The target is a carboxypeptidase regulatory-like domain-containing protein from Pirellulaceae. Its binding site spans a face of strands, including hydrophobic side chains and an arginine, and neighbouring loops that carry more arginines. The binder is a helical miniprotein of 81 residues. Every structure and binding outcome here is computed, not measured.

Target sequence: MNQTALRMSPSLFAVGCFALFTWIAGCNSNSAMSLVTGKVTMDGKPYANAQVRFVPETGRPSIGLTNEEGVYRLVYIRDTLGAAPGSYKVDITTVHQSTSDADGGKEPPEKIPPKYNTRTELTKTVEPGENVIDFELQSK

Starting binder: SEEIEREVEEIIDEMGDDGGDDIFVMIENFKFQKISAKTAIRILKNQAKNPFGPVKYSKKEIKELRKRAERELKEFLKENQ

Predicted complex (target, then binder):
């Protein structure tokens, strides 16, 4: 009985401490930026002119813009591409291009539902190396 | 060209102290997506209202960063008219 109790305690301690320490603290800033590309669709169709913003728990976000094929590539700062490995909240908003030239022109309402931006439910993990991260949005 | 100069001055004036890096990030996105100068200007005017996040620089570094950002933005816009 005593042997079992001692054995269980060391195993639980080692597993718990390792998982807690490595995922949050061990990954901070030592990794090279990881490339992130992907495609945004709305109702199965490519969604152009969207800003995809990866917001880390701490630090500066990484930003991409989708093209006519819905493809984006994250930029971190200056010409440094990608994002550090880790967990991100993602928001996706439409970038309006055809707003009237009047400086007081009103922006059209955001077509992307709030659950993808102001009340984002999107969460993604960036792994070391190259990442392809797609977003299949629904307008419902 | 005079319109571009004016537009750049407005964008730079609306950016906060951290705005220089935001301009560089957006220029890299515009190059990748081949965004036109007119569209880039409109996007940047909207972006000035929502900075991406702070970066710790000295006041001297911020001033130099803003000067470089202004120059590179002017060059990008002129090349992509």
């Amino acid at each position: 009985m005593n042997q079992t109790a001692l054995r269980m305690s060391p195993s639980l301690f080692a597993v718990g401490c390792f998982a807690l320490f490595t995922w949050i603290a061990g990954c901070n800033s030592n990794s090279a930026m990881s490339l992130v590309t992907g495609k945004v669709t709305m109702d199965g169709k490519p969604y152009a002119n969207a800003q995809v913003r990866f917001v880390p728990e701490t630090g500066r976000p990484s930003i991409g813009l989708t093209n006519e094929e819905g493809v984006y590539r994250l930029v971190y700062i200056r010409d440094t591409l990608g994002a550090a490995p880790g967990s991100y909240k993602v928001d996706i908003t439409t970038v309006h291009q055809s707003t009237s030239d009047a400086d007081g022109g009103k922006e059209p309402p955001e077509k992307i539902p709030p659950k993808y931006n102001t009340r984002t439910e999107l969460t993604k993990t960036v792994e070391p190396g190259e990442n392809v991260i797609d977003f299949e949005l629904q307008s419902k | 060209s005079e319109e571009i100069e004016r537009e750049v001055e407005e964008i730079i004036d609306e950016m906060g102290d951290d705005g220089g890096d935001d301009i560089f990030v957006m220029i890299e996105n515009f190059k990748f997506q081949k965004i036109s100068a007119k569209t880039a200007i409109r996007i940047l005017k909207n972006q000035a209202k929502n900075p991406f996040g702070p970066v710790k620089y000295s006041k001297k570094e911020i001033k130099e960063l803003r000067k470089r950002a202004e120059r590179e933005l002017k060059e990008f816009l002129k090349e992509n008219q």

Each round makes a replacement in the best design so far and is judged against that design.

Problem. Binder F24, in helix 2, rests against target R78. Should F to L at position 24 be avoided?

Solution. Not necessarily; it is predicted to be neutral. Leucine also rests on R78, suggesting the ring is dispensable. F24 stays.

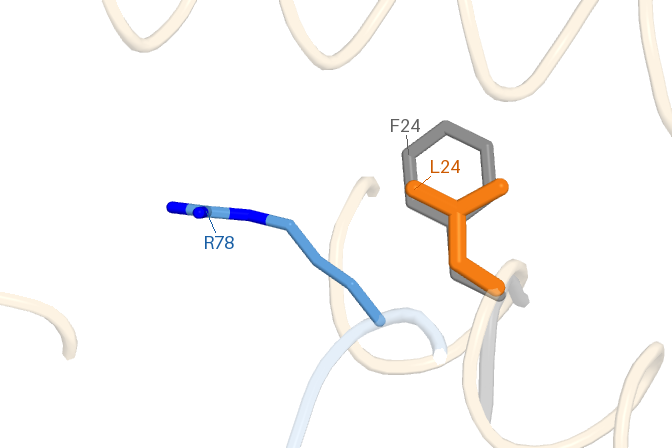
F to L at position 24 beside target R78, with the old side chain gray, the new one orange and target residues blue. In every panel, a dashed line is a polar contact in that particular model; the description keeps to bonds found in a majority of the models.

Problem. Binder Q33, in helix 2, hydrogen-bonds to the backbone of target L65, N67 and V71. Consider Q to A at position 33. Does it raise, lower or preserve predicted binding?

Solution. It raises it, and A33 is kept. Alanine gives up those bonds but still touches target L65, while binder F32 gains target V71 and binder I35 gains target L65. The smaller side chain probably lets its neighbours settle closer.

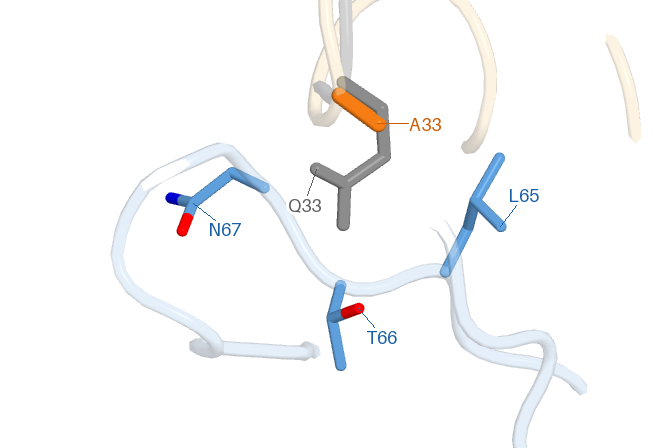
Q to A at position 33 near target L65, T66 and N67, with the old binder overlaid on the new pose.

Problem. Binder D21, in helix 2, lies against target I77. Would D to V at position 21 hurt binding?

Solution. No real effect is predicted. Valine also meets I77, apparently gaining little from being hydrophobic. D21 stays.

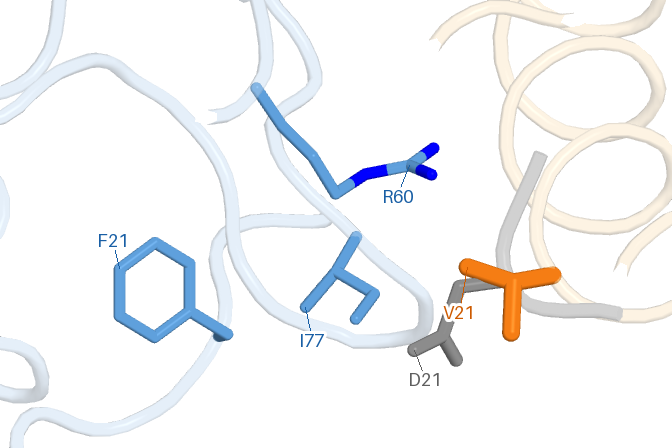
D to V at position 21 near target R60 and I77.

Problem. Binder V55, in a loop, touches target I77. Is V to F at position 55 expected to enhance or reduce affinity?

Solution. Neither is expected. The ring reaches both target R60 and I77, yet the added contact brings no clear benefit. V55 stays.

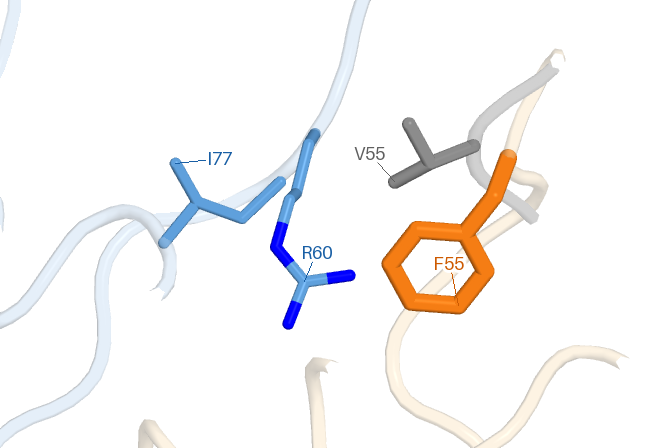
V to F at position 55 near target R60 and I77, with the old binder overlaid on the new pose.

Problem. Binder L65, in helix 4, has no lasting target contact. If only predicted improvements qualify, does L to P at position 65?

Solution. It doesn't; predicted binding falls sharply, and the complex cannot be modelled reliably. Proline probably breaks the helix and disturbs the binder's fold.

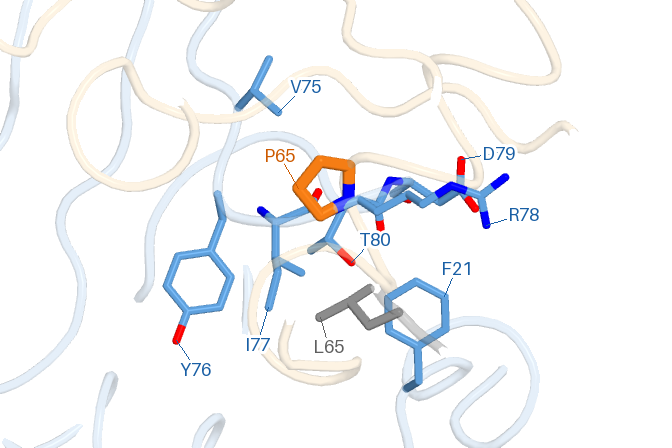
L to P at position 65, overlaid on the earlier pose, near target Y76, I77 and R78.

Problem. Binder V25, in helix 2, nestles among target I63, V75 and I77. Should V to W at position 25 be avoided?

Solution. Yes, predicted binding drops steeply. Tryptophan keeps I63 and V75 but loses I77, and binder I35 leaves target L65. The large ring likely overfills this hydrophobic patch.

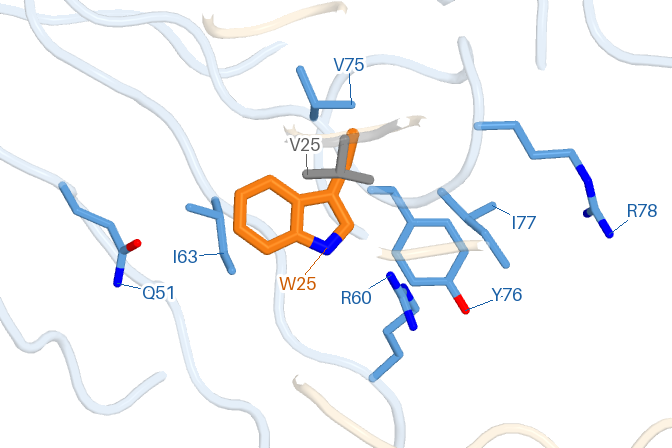
W replacing V at position 25 among target I63, V75 and I77.

Problem. Binder K34, in a loop, makes no consistent target contact. Consider K to M at position 34. Does predicted binding rise, fall or hold?

Solution. It holds. Methionine doesn't engage the target either, which likely explains the indifference. K34 stays.

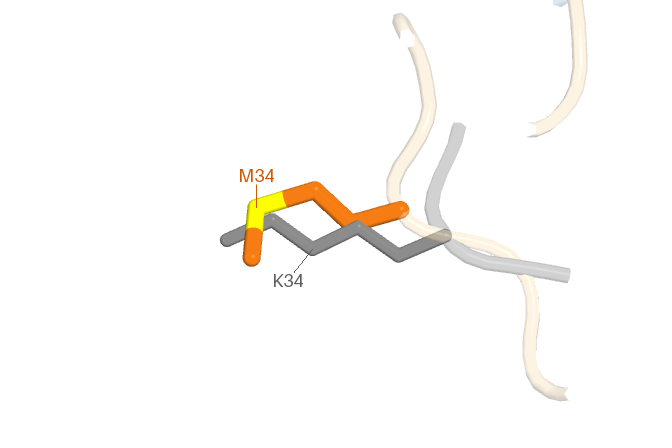
K to M at position 34, with no target residue close enough to draw.

Problem. Binder I62, in helix 4, sits away from the interface. Would I to K at position 62 hurt binding?

Solution. No, it is predicted to help, and K62 is kept. Lysine makes no lasting target contact either, so contacts don't explain the gain.

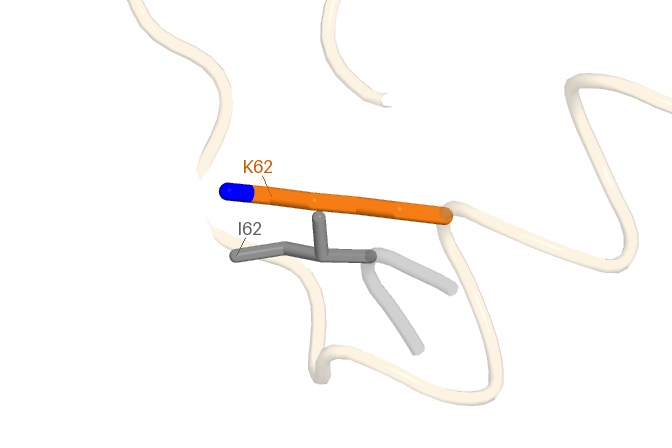
I to K at position 62, with no target residue close enough to draw.

Problem. Binder E28, in helix 2, leans on target V75. Is E to G at position 28 expected to enhance or reduce affinity?

Solution. A large reduction is expected, and no trustworthy binding arrangement emerges. Glycine removes the side chain that meets V75 and may also loosen the main binding helix.

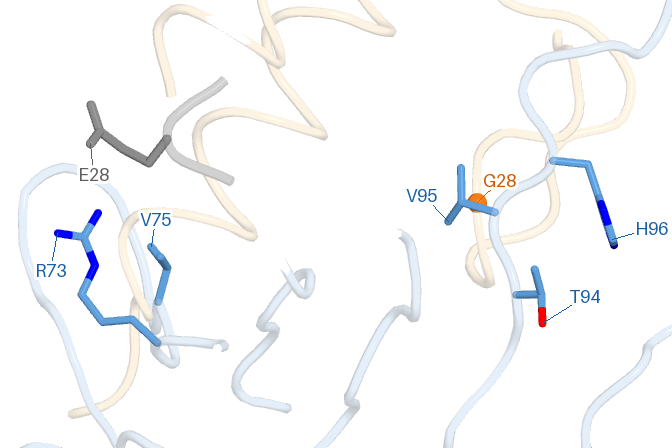
E to G at position 28, overlaid on the earlier pose, near target R73 and V75.

Problem. Binder F32, in helix 2, lies across target N67, V71, Y72 and R73. Does F to P at position 32 qualify as an improvement?

Solution. It doesn't; predicted binding goes far down. Proline only grazes N67 and R73, and new bonds from binder E28 to target R73 don't compensate. Losing the ring and straining the helix may both contribute.

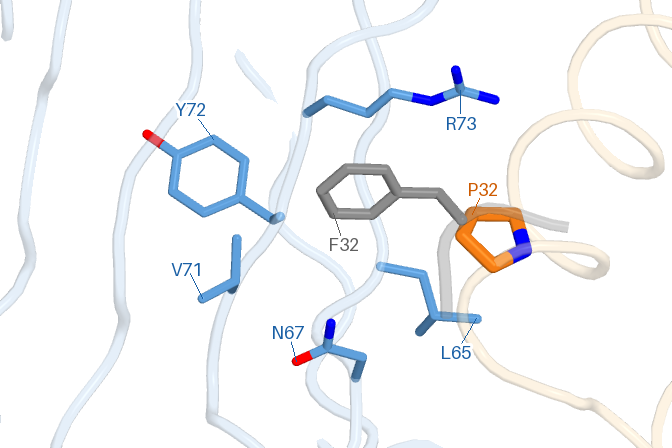
F to P at position 32 near target N67, V71, Y72 and R73.

Problem. With binder F32 still covering that patch, should F to R at position 32 be avoided?

Solution. Yes, predicted binding drops. Arginine retains only target R73, placing two positive charges together. Lost coverage and repulsion are plausible causes.

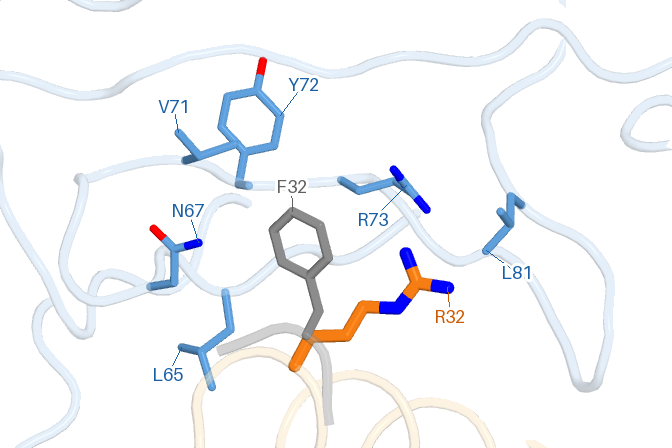
F to R at position 32 near target N67, V71, Y72 and R73.

Problem. Consider F to L at position 32, against the same target residues. Does it raise, lower or preserve predicted binding?

Solution. It lowers it greatly. Leucine reaches only target R73. Hydrophobicity alone seems insufficient without the ring's breadth.

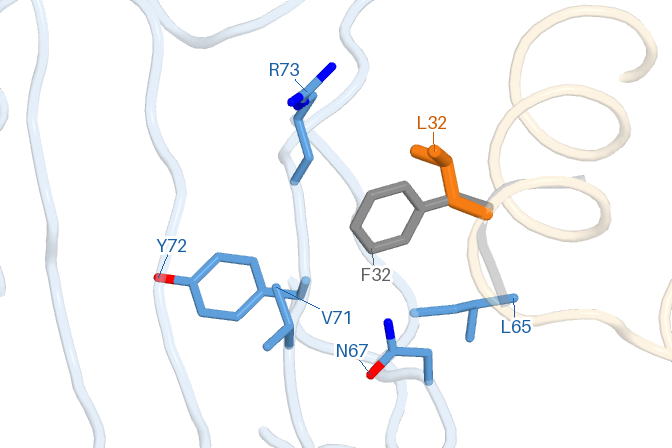
F to L at position 32 near target N67, V71, Y72 and R73.

Problem. Binder Y57, in a loop, just brushes target I77. Would Y to R at position 57 hurt binding?

Solution. No, it should help, by prediction, and R57 is kept. Arginine likewise only brushes I77, while binder V55 gains target R60 and binder D21 loses target I77. These shifts offer no clear explanation.

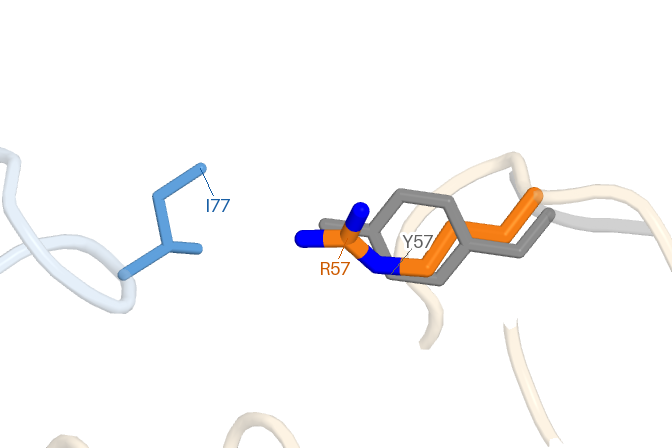
Y to R at position 57 near target I77.

Problem. Binder F32 still spans target N67, V71, Y72 and R73. Is F to I at position 32 expected to enhance or reduce affinity?

Solution. It is expected to reduce it sharply. Isoleucine merely skims target N67 and V75. Like the other replacements here, it lacks the flat aromatic ring that seems to cover this patch.

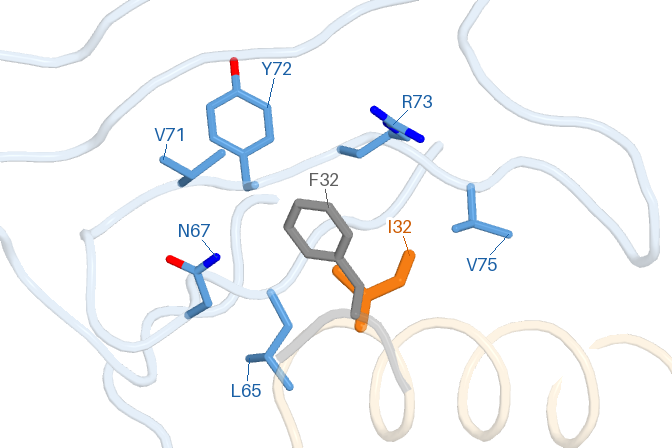
F to I at position 32 near target N67, V71, R73 and V75.

Problem. Binder A33 touches target L65 and N67. Does A to Q at position 33, restoring the starting residue, qualify as an improvement?

Solution. It doesn't; predicted binding falls a long way. Glutamine hydrogen-bonds to the backbone of target T66, but binder F32 loses target N67. As in round 2, a snug fit appears to outweigh hydrogen bonding here.

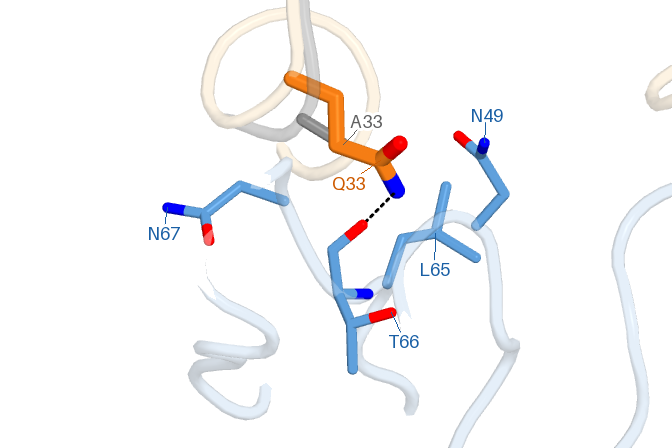
A to Q at position 33 near target L65, T66 and N67.

Problem. Binder F24 still rests on target R78. Should F to D at position 24 be avoided?

Solution. No, it boosts predicted binding, and D24 is kept. Aspartate keeps the contact and adds a salt bridge with R78, while binder D21 gains a backbone hydrogen bond with target R60. Since leucine was neutral, the opposite charge is the likely advantage.

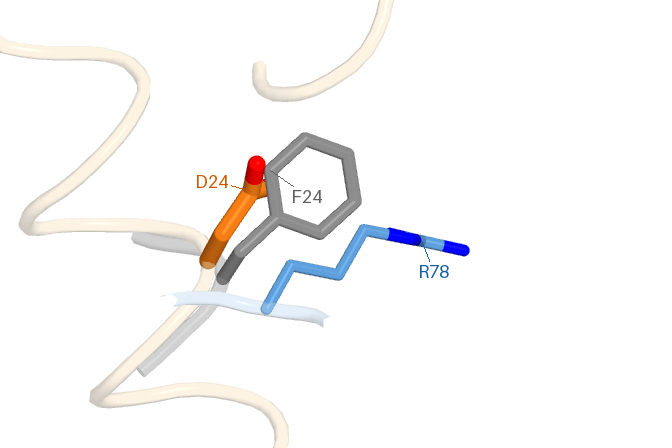
F to D at position 24 beside target R78.

Problem. Binder V25 sits among target I63, V75 and I77. Consider V to F at position 25. Does predicted binding rise, fall or hold?

Solution. It falls steeply. The ring keeps those contacts and adds target Y76, but binder D21, D24 and F32 each lose a contact. As with tryptophan, bulk probably pushes the helix out of place.

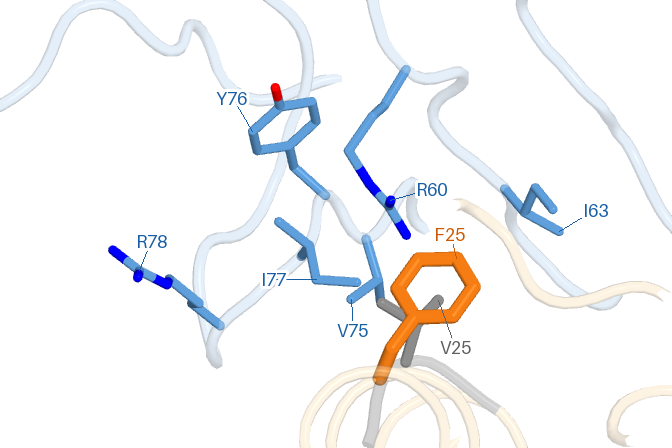
V to F at position 25 among target I63, V75, Y76 and I77.

The best design overall carries Q to A at position 33, I to K at position 62, Y to R at position 57 and F to D at position 24. Its interface is confidently modelled, and it is predicted to bind far better than the start.

Final binder: SEEIEREVEEIIDEMGDDGGDDIDVMIENFKFAKISAKTAIRILKNQAKNPFGPVKRSKKEKKELRKRAERELKEFLKENQ

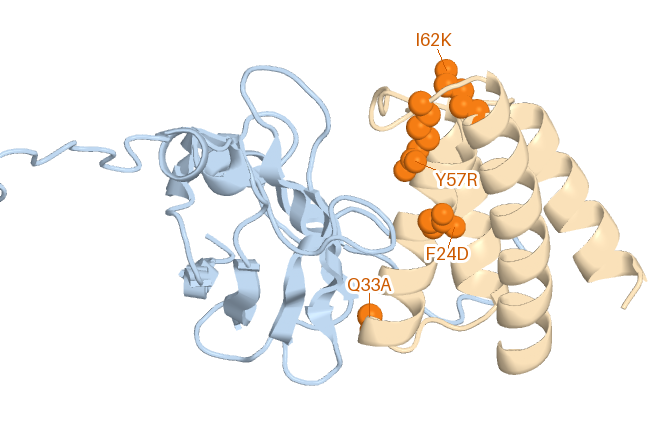
The whole final complex, with the target pale blue, the binder pale orange and the changed side chains as orange spheres.

The predictions favor a binder whose helix 2 lies snugly along the target's strands. That means a compact hydrophobic residue such as valine at position 25 against target I63, V75 and I77, phenylalanine at position 32 across target N67, V71, Y72 and R73, and alanine at position 33 beside target L65. Binder N29, never varied, hydrogen-bonds to the backbone of target I63 and L65.

Acidic side chains suit the target's arginines: in the final model, binder D24 and E72 pair with R78, D22 with R60, and E28 with R73, though only positions 24 and 28 were varied. Binder K62 and R57 are favored for reasons the contacts leave open. The predictions argue against aromatic bulk at position 25, losing the ring at 32, glutamine at 33, and proline or glycine at the helical positions where they were tried.